The target is a response regulator from Sphingomonadaceae, and the binder is a 67-residue minibinder.

Target sequence: MADPLLLLVEDEPLIALSIQDCLEEAGHSVCYASSGIEAEQALEAGEPPIYALLTDIRCGPGADGWELSRKARERDPAIPVVYISGDSAGDHATHGVPDSVMIQKPFAPAKLIAAVESLLGARDNVCASRPAPAEVQIAAP
Starting binder sequence: QSSKSAAERRLERQIRSNRRYLREFRRAYRRGDRRRYLELLEELDRDEDLPPEVKAFLAAFYLPFPQ

This is the structural model for those sequences.
Amino acid sequence: MADPLLLLVEDEPLIALSIQDCLEEAGHSVCYASSGIEAEQALEAGEPPIYALLTDIRCGPGADGWELSRKARERDPAIPVVYISGDSAGDHATHGVPDSVMIQKPFAPAKLIAAVESLLGARDNVCASRPAPAEVQIAAP
Amino acid sequence: QSSKSAAERRLERQIRSNRRYLREFRRAYRRGDRRRYLELLEELDRDEDLPPEVKAFLAAFYLPFPQ
């Protein structure tokens, strides 16, 4: 329970191993799912908590990356989401969850690490520093 | 272990090869060893065992190379 757990969804095992290696070298704990089915199971388990979702769009059997991110946001509205894909940015603008990032394959490890760490940092600021949006202490009109 | 299929043995070789490339590219990057980095790219280009998508992914992993 000590380290935040990142959920990696990638159906190509050699690419998944490469991504997992770089995340672990940067000090992150990774849970690997080889399909949308496995990813849904990890999200539904809820323990240990998933701190970020890193997902390919096409994830083999089960939910695709768009669906997975929406499910993840239902449980944790601020969860960082990174889509890893060869698809165009147009699909991301249409189907991506708010404040998510798309990284096209192939990519350098530094780009993935920077995106993940930037989003984790932003999530902490939003969660820690902001009262509920409806929290207006004075009587509004 | 001793009952593995040919396909399983191929995947195991591919996993070991993939991890070796990752380790070697990372080492070259950290050392700023451009000569070694270029040697690894040439070796990877000649590699006929790894899938092309994986090779493209590995080749991009430590770019841009340190200046």
């Amino acid at each position: 329970m000590a380290d935040p757990l990142l959920l990696l969804v990638e159906d190509e095992p050699l690419i998944a191993l490469s991504i997992q290696d770089c995340l672990e070298e940067a000090g992150h704990s990774v849970c690997y799912a080889s399909s949308g089915i496995e990813a849904e199971q990890a999200l539904e388990a809820g323990e240990p908590p998933i701190y970020a979702l890193l997902t390919d769009i096409r994830c083999g059997p089960g939910a695709d990356g768009w669906e997975l991110s929406r499910k993840a946001r239902e449980r944790d509205p601020a969860i960082p989401v990174v889509y890893i894909s060869g698809d165009s940015a147009g699909d991301h603008a249409t189907h991506g969850v708010p404040d998510s990032v798309m990284i096209q394959k192939p990519f350098a490890p530094a780009k993935l690490i920077a995106a993940v760490e930037s989003l984790l940092g932003a999530r902490d600021n939003v969660c820690a520093s902001r009262p509920a949006p409806a929290e207006v202490q004075i009587a509004a009109p | 272990q001793s009952s593995k299929s040919a396909a399983e043995r191929r995947l195991e070789r591919q996993i070991r090869s993939n991890r070796r490339y990752l380790r070697e590219f990372r080492r070259a990057y950290r050392r700023g060893d451009r000569r070694r980095y270029l040697e690894l790219l040439e070796e990877l280009d000649r590699d006929e065992d790894l899938p092309p998508e994986v090779k493209a992914f590995l080749a991009a992993f430590y770019l841009p190379f340190p200046q």

All the structures here are computed models, and every verdict on binding comes from a predicted interface score rather than from an experiment, so whether any of these designs really binds is unknown.

The first design carries three mutations: Tyr21→Phe and Glu53→Lys, on the binder's helices 1 and 3, and Tyr62→Phe, also on helix 3. It is a far poorer predicted binder than the starting design, which remains the baseline. In the baseline, Glu53 pairs with the target's Lys105 and rests on Ile15, but it also sits near Glu12, a like charge. Tyr62 lies against the target's Pro109, while Tyr21 touches nothing on the target. The new model has no reliable pose, so its contacts can't be read and the blame can't be divided among the three.

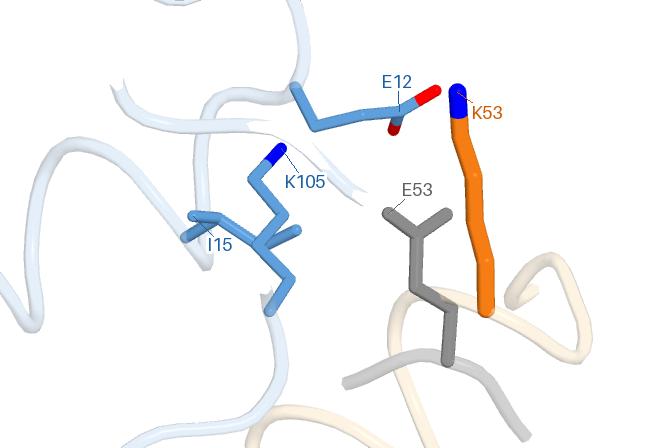
Glu53→Lys, with the old side chain in gray, the new one in orange and the target's Glu12, Ile15 and Lys105 in blue. Throughout, dashed lines are the polar contacts of just the one model drawn; only those that persist from model to model count as bonds in the text.

Next comes a single mutation on helix 2, Asp45→Leu. By the score it is inferior to the baseline, which stays put. Neither side chain reaches the target, yet the modelled interface shifts: the binder's Asn18 loses its hydrogen bonds to the target's Leu14 backbone and to Ser18, and Gln14 loses Leu14. Leu50, Phe61 and Tyr62 each pick up a contact in exchange. Perhaps a greasy side chain suits this spot less well than a charged one, but the contacts don't settle it.

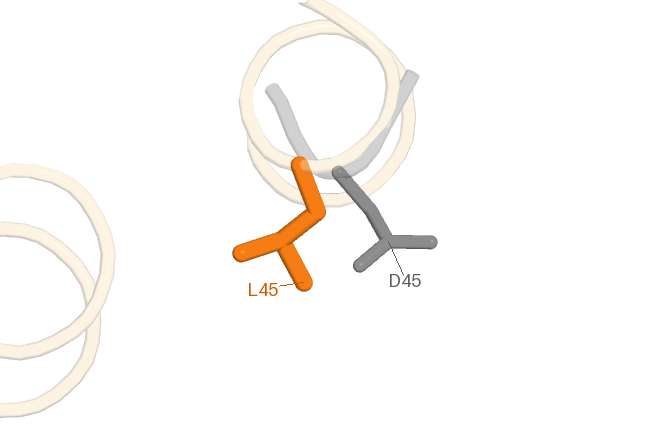
Asp45→Leu, with the old binder laid onto the new pose and no target residue close enough to be drawn.

Leu50→Phe, in a loop of the binder, is tried alone. It is predicted to weaken binding, and the baseline is unchanged. Leu50 only grazes the target's Leu14, whereas Phe50 makes a proper contact with it. In the same model, though, Asn18 and Pro51 both lose their contacts with Leu14. The larger ring may simply be displacing neighbours from the same small patch.

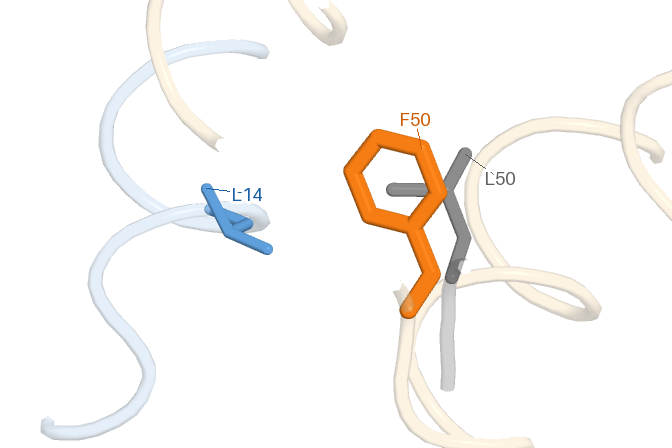
Leu50→Phe beside the target's Leu14.

Asn18→Ala on helix 1, Arg35→Glu on helix 2 and Phe57→Ala on helix 3 arrive together. This design is a much poorer predicted binder, so the baseline holds. Asn18 had been hydrogen-bonding to the target, and Arg35 had no contact. Phe57 had the broadest footprint of the three, touching the target's Ile15, Ser18, Ile19, Lys105, Pro106 and Phe107. Cutting that ring down to a methyl group probably costs a lot of hydrophobic contact, but with no trustworthy pose and three changes at once, its share is unproven.

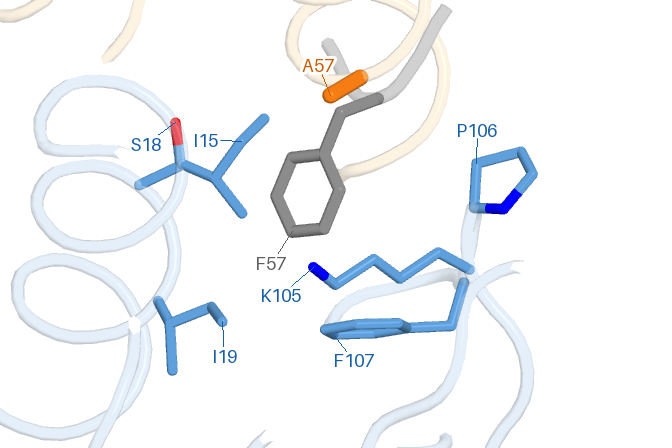
Phe57→Ala, with the target's Ile15, Ser18, Ile19, Lys105, Pro106 and Phe107.

Another trio follows: Asn18→Leu on helix 1, Asp47→Asn in a loop and Glu53→Lys on helix 3. This one is superior by the score and becomes the new baseline. Leu18 gives up the hydrogen bonds of Asn18 but lies against the target's Leu14 and Leu17, greasy against greasy. Lys53 now forms a salt bridge with Glu12, where Glu53 had faced a like charge, though the bridge to Lys105 is gone. Residue 47 touches nothing before or after. Both contact changes look favorable, but the trio doesn't show which one matters.

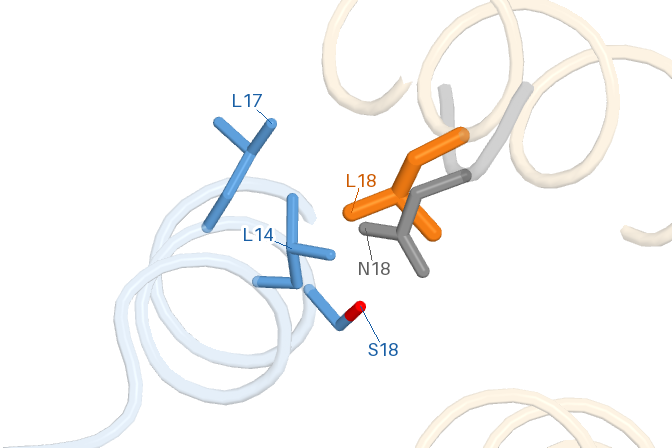
Asn18→Leu, with the target's Leu14, Leu17 and Ser18.

Leu22→Met, in the middle of helix 1, is tested by itself. It is a poorer predicted binder, and the baseline stays. Leu22 touches the target's Ser18 and Asp21; Met22 keeps both and adds Leu17, while Phe61 gains Ala108. On contacts alone this should look like progress, so they don't explain the result.

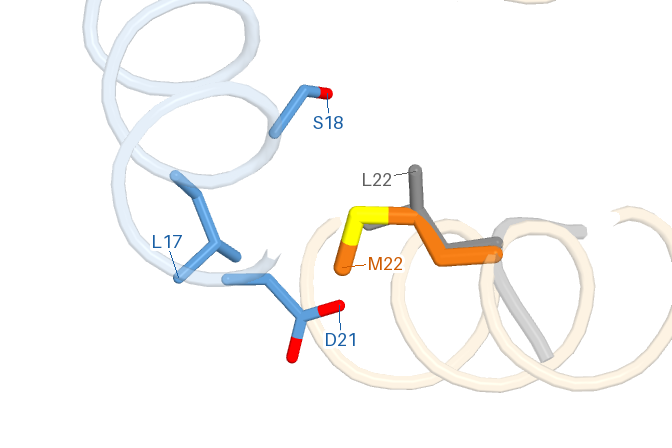
Leu22→Met, with the target's Leu17, Ser18 and Asp21.

Position 22 changes again, this time as Leu22→Ile, together with Tyr29→Met on helix 1 and Leu50→Phe in the loop. The score barely moves, and the baseline is kept. Ile22 swaps Ser18 for Leu17 and holds on to Asp21, Phe50 settles on Leu14, and Leu11 gains Pro13. Against that, Pro51 loses Leu14, Phe57 loses Ser18 and Tyr62 loses Pro109. Residue 29 has no steady contact either way. Gains and losses may roughly cancel.

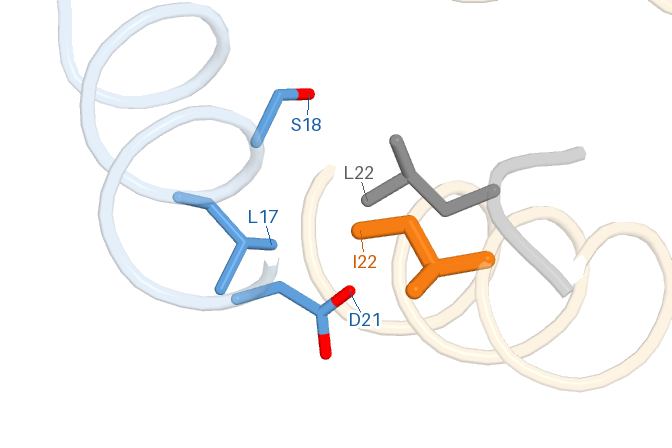
Leu22→Ile, with the target's Leu17, Ser18 and Asp21.

Leu22→Val, Val54→Thr and Phe61→Ala, the last two on helix 3, make up the next design. Predicted binding weakens greatly, and the baseline stands. Before the change, Val54 touches the target's Leu14, and Phe61 covers Ser18, Cys22 and Pro109. All three mutations trim hydrophobic bulk or add polarity at the interface, which plausibly hurts. No dependable pose comes out, so they can't be ranked.

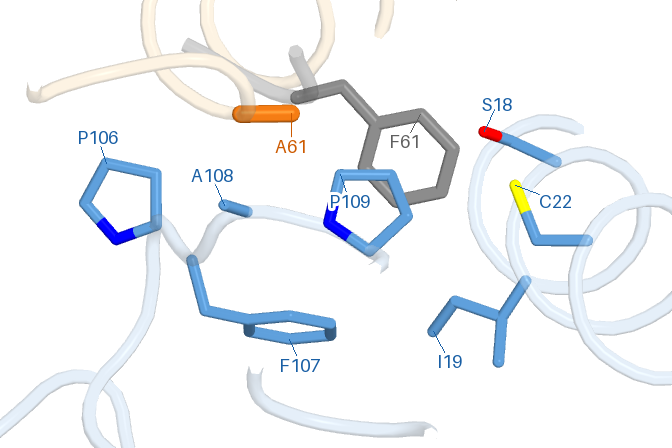
Phe61→Ala, with the target's Ser18, Ile19, Cys22, Pro106, Phe107, Ala108 and Pro109.

Ile15→Leu on helix 1 is paired with Leu50→Arg in the loop. The pair is far inferior by the score, and the baseline doesn't change. Ile15 had been resting on the target's Leu17, and Leu50 had been skimming Leu14. An arginine beside a leucine is a poor match in polarity, which may contribute, but the pose is unreliable and neither mutation is isolated.

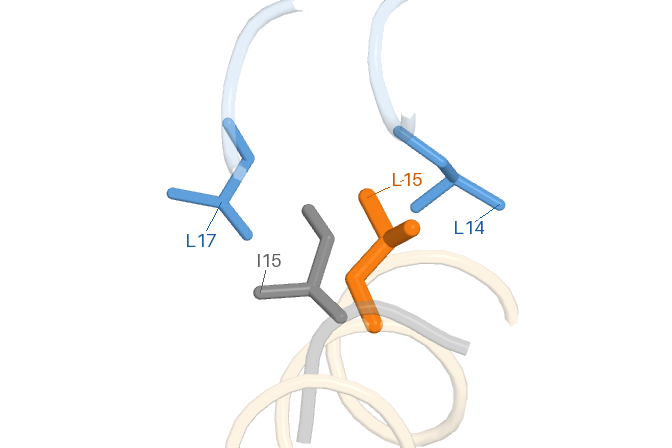
Ile15→Leu, with the variant laid onto the earlier design's pose and the target's Leu14 and Leu17 drawn.

Leu63→Tyr sits in the loop after helix 3. It is a better predicted binder and takes over as the baseline. Neither version of residue 63 touches the target. Elsewhere, Phe61 gains Ala108 and Leu11 loses Leu14, a modest trade that doesn't clearly account for the improvement.

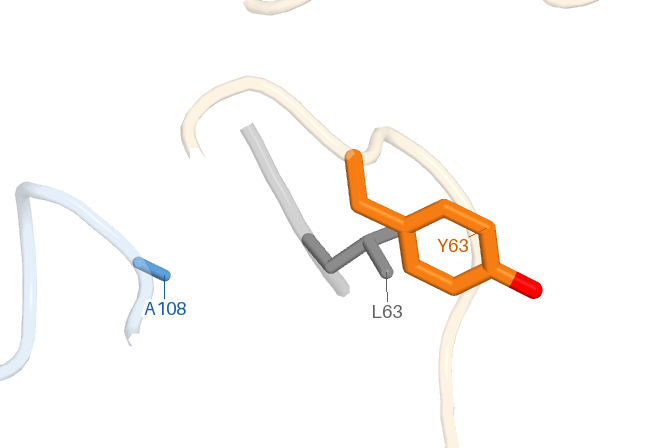
Leu63→Tyr, with the target's Ala108.

Ser2→Pro and Ser3→Gly, near the binder's start, are combined with Tyr62→Phe. The result is predicted to weaken binding, so the baseline stays. Residues 2 and 3 make no contact in either model. Tyr62 rests on the target's Pro109, and Phe62 only just reaches it. Losing the hydroxyl may loosen that contact, though the two changes near the start could matter as well.

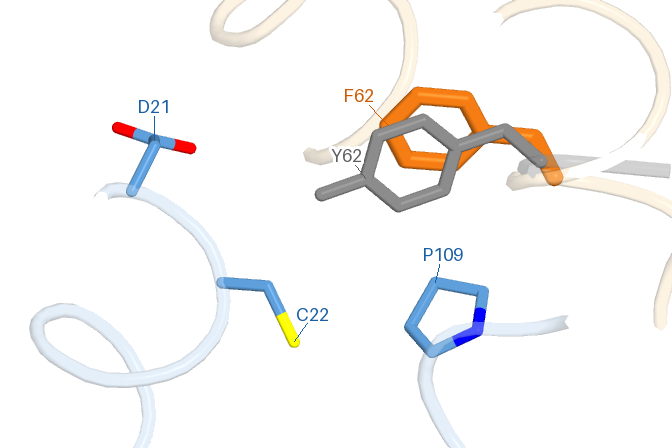
Tyr62→Phe, with the target's Asp21, Cys22 and Pro109.

Leu22→Met is now repeated on the current baseline. It is a far poorer predicted binder, and the baseline is retained. Leucine and methionine touch the same two target residues, Ser18 and Asp21, so the contact list offers no reason. The longer, more flexible side chain may fit less well.

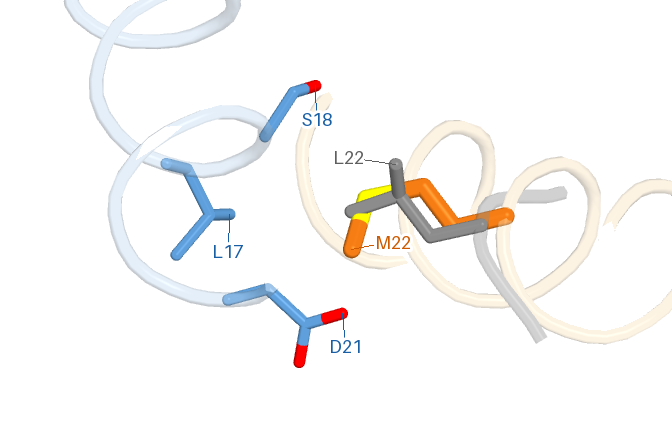
Leu22→Met on the updated baseline, with the target's Leu17, Ser18 and Asp21.

Pro51→Ile, in the loop before helix 3, makes almost no difference to the score, and the baseline is kept. Pro51 lies on the target's Leu14; Ile51 leaves it and merely brushes Glu12. Tyr29 gains Pro109 in the same model, which may offset the loss.

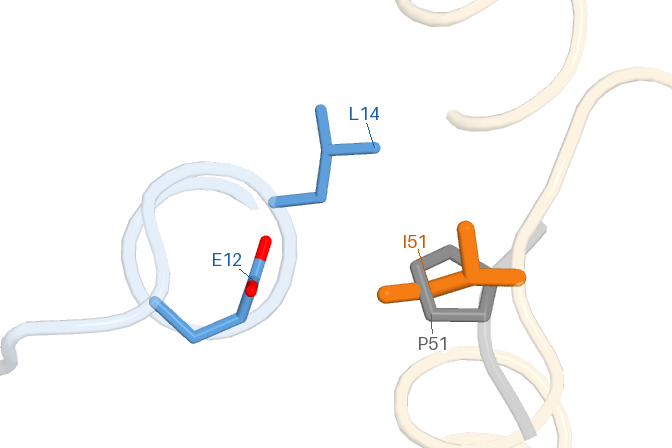
Pro51→Ile, with the target's Glu12 and Leu14.

Tyr21→Phe on helix 1 comes with Ala56→Thr on helix 3. Together they are superior by the score and form the new baseline. Neither residue touches the target before or after. The one recorded gain is Tyr29 reaching Pro109, so any benefit from the two mutations must be indirect, and it can't be assigned to one of them.

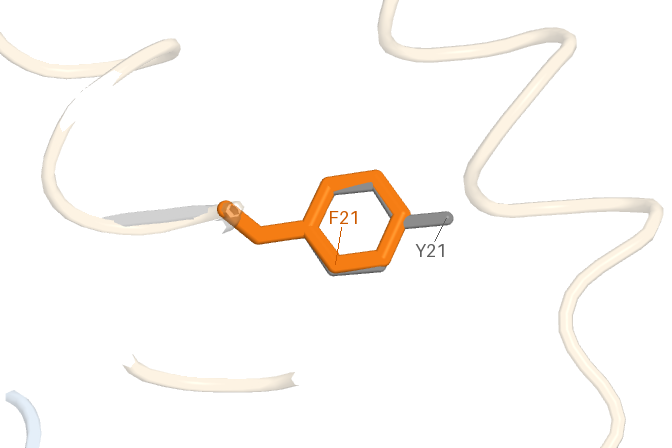
Tyr21→Phe, with no target residue close enough to be drawn.

Against this baseline, Leu22→Met is tried once more. Predicted binding drops sharply, and the baseline survives. Met22 again keeps Ser18 and Asp21, but Arg26 loses its salt bridge with the target's Glu25 and Tyr29 loses Pro109. Losing a charge pair could well be part of the cost.

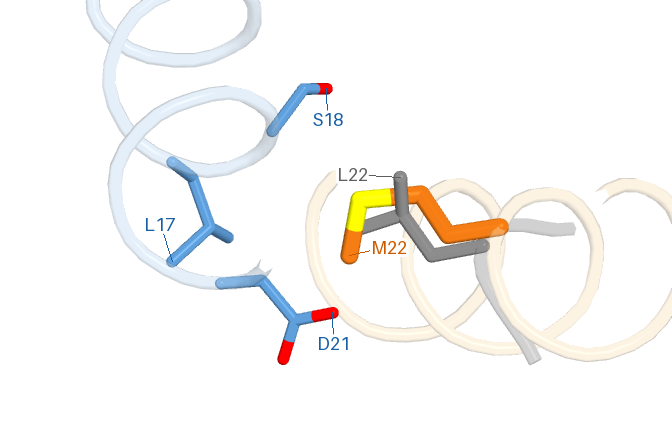
Leu22→Met after the change at position 21, with the target's Leu17, Ser18 and Asp21.

Arg30→His, Lys53→Arg and Phe61→Val are made together. The design is much inferior by the score, leaving the baseline in place. His30 loses the salt bridge that Arg30 made with Glu25. Arg53 keeps Glu12 and Ile15 and gains a salt bridge with Glu12. Val61 keeps only Cys22, dropping Phe107, Ala108 and Pro109, and Tyr29 also loses Pro109. The lost charge pair and the smaller side chain at 61 are the likelier culprits, but they aren't separated.

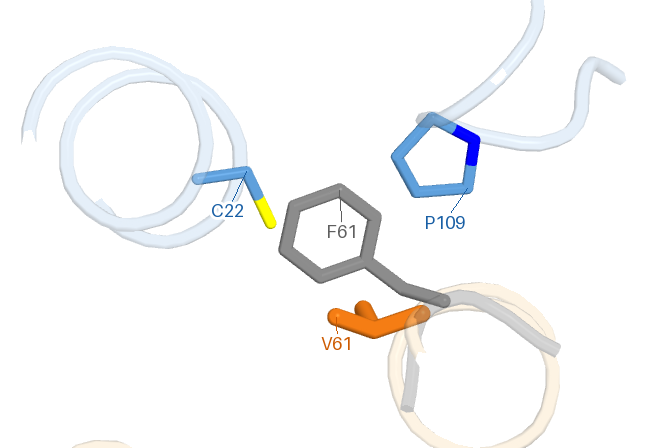
Phe61→Val, with the old binder laid onto the new pose and the target's Cys22 and Pro109 drawn.

Leu50→Phe returns alongside Thr56→Glu and Phe57→Asn, both on helix 3. This is a far poorer predicted binder, and the baseline remains. Phe50 gains Leu14 while Pro51 loses it, and Glu56 just grazes Pro106. Asn57 keeps Ile15 but gives up Ser18, Ile19 and Phe107. A small polar side chain is a weak substitute for an aromatic ring on this surface, which probably counts, though three mutations share the result.

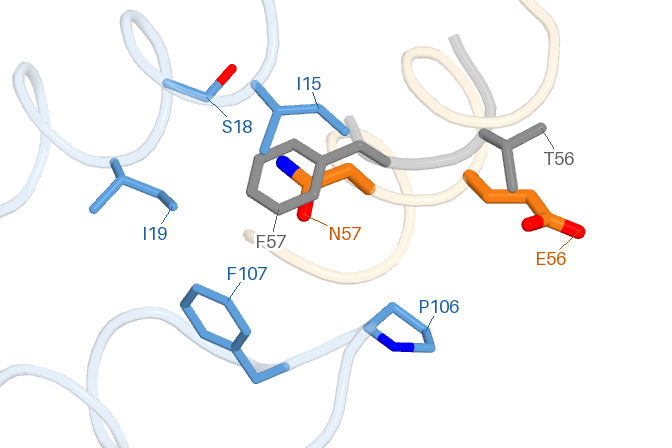
Phe57→Asn and Thr56→Glu, with the target's Ile15, Ser18, Ile19, Pro106 and Phe107.

Tyr63→Asn revisits the loop after helix 3. It is predicted to strengthen binding and becomes the baseline. Residue 63 still has no contact with the target, and the only listed change is a loss, Ala60 from Pro106. The contacts don't explain the gain.

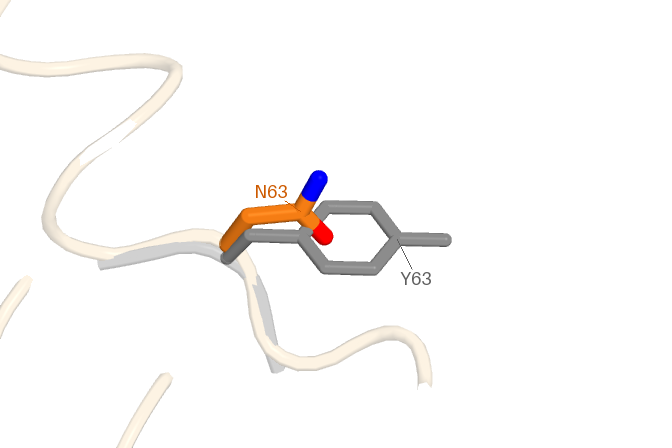
Tyr63→Asn, with no target residue close enough to be drawn.

Leu22→Met is put onto this baseline too. It is again far inferior by the score, and the baseline stands. Met22 holds the same Ser18 and Asp21, while Arg19 loses its contact with Leu17. That is a small change for so large a drop, so most of it stays unexplained.

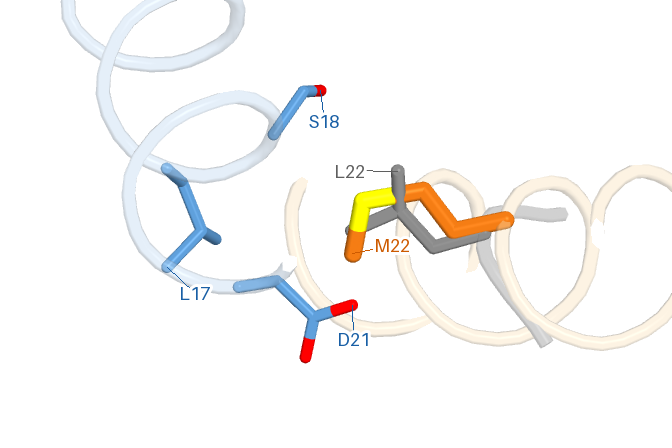
Leu22→Met beside Asn63's baseline, with the target's Leu17, Ser18 and Asp21.

The best design overall is therefore the one with Asn63. It differs from the start by Asn18→Leu, Tyr21→Phe, Asp47→Asn, Glu53→Lys, Ala56→Thr and Leu63→Asn, and it is a far better predicted binder than the starting design.

Final binder sequence: QSSKSAAERRLERQIRSLRRFLREFRRAYRRGDRRRYLELLEELDRNEDLPPKVKTFLAAFYNPFPQ

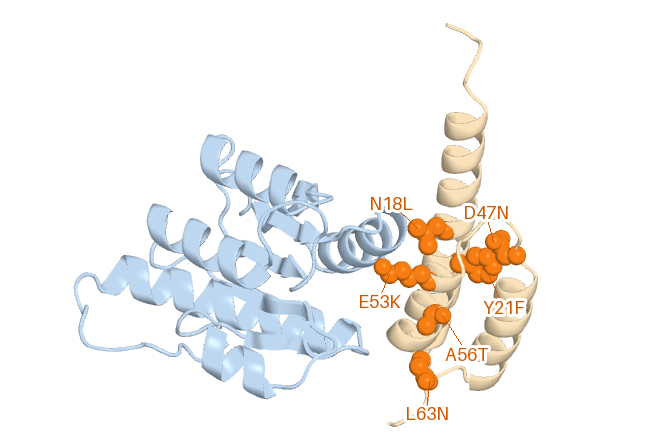
The whole final complex, with the target in pale blue, the binder in pale orange and the side chains that differ from the start as orange spheres.

What does this target want from a binder? The predictions favor a greasy stripe on helix 1, with Ile15, Leu18 and Leu22 facing the target's Leu14, Leu17, Ser18 and Asp21. Position 22 has the clearest lesson: methionine, always tested alone, loses on four different baselines. Isoleucine is neutral and valine sits in a failing design, but both came with other mutations.

On helix 3, large aromatics at 57 and 61 appear to carry much of the interface, meeting the target's Ile15, Ser18 and Ile19, and Cys22, Phe107, Ala108 and Pro109. Every design that shrinks either one does far worse, though never in isolation. Tyr62 is also best left alone: both designs with phenylalanine there lose, again in company.

Charge should complement the target's acidic residues. Arg26 and Arg30 pair with Asp21 and Glu25, and Lys53 pairs with Asp11 in the final model. Lysine at 53 appears in both a winning and a losing trio, so that preference is tentative.

At the loop, avoid assuming that more contact is better: Phe50 gains Leu14 yet loses when tested alone. Finally, residues off the interface still count. Position 63 improves the prediction twice without touching the target, and Asp45→Leu harms it the same way, so such sites deserve testing even when the contacts can't say why.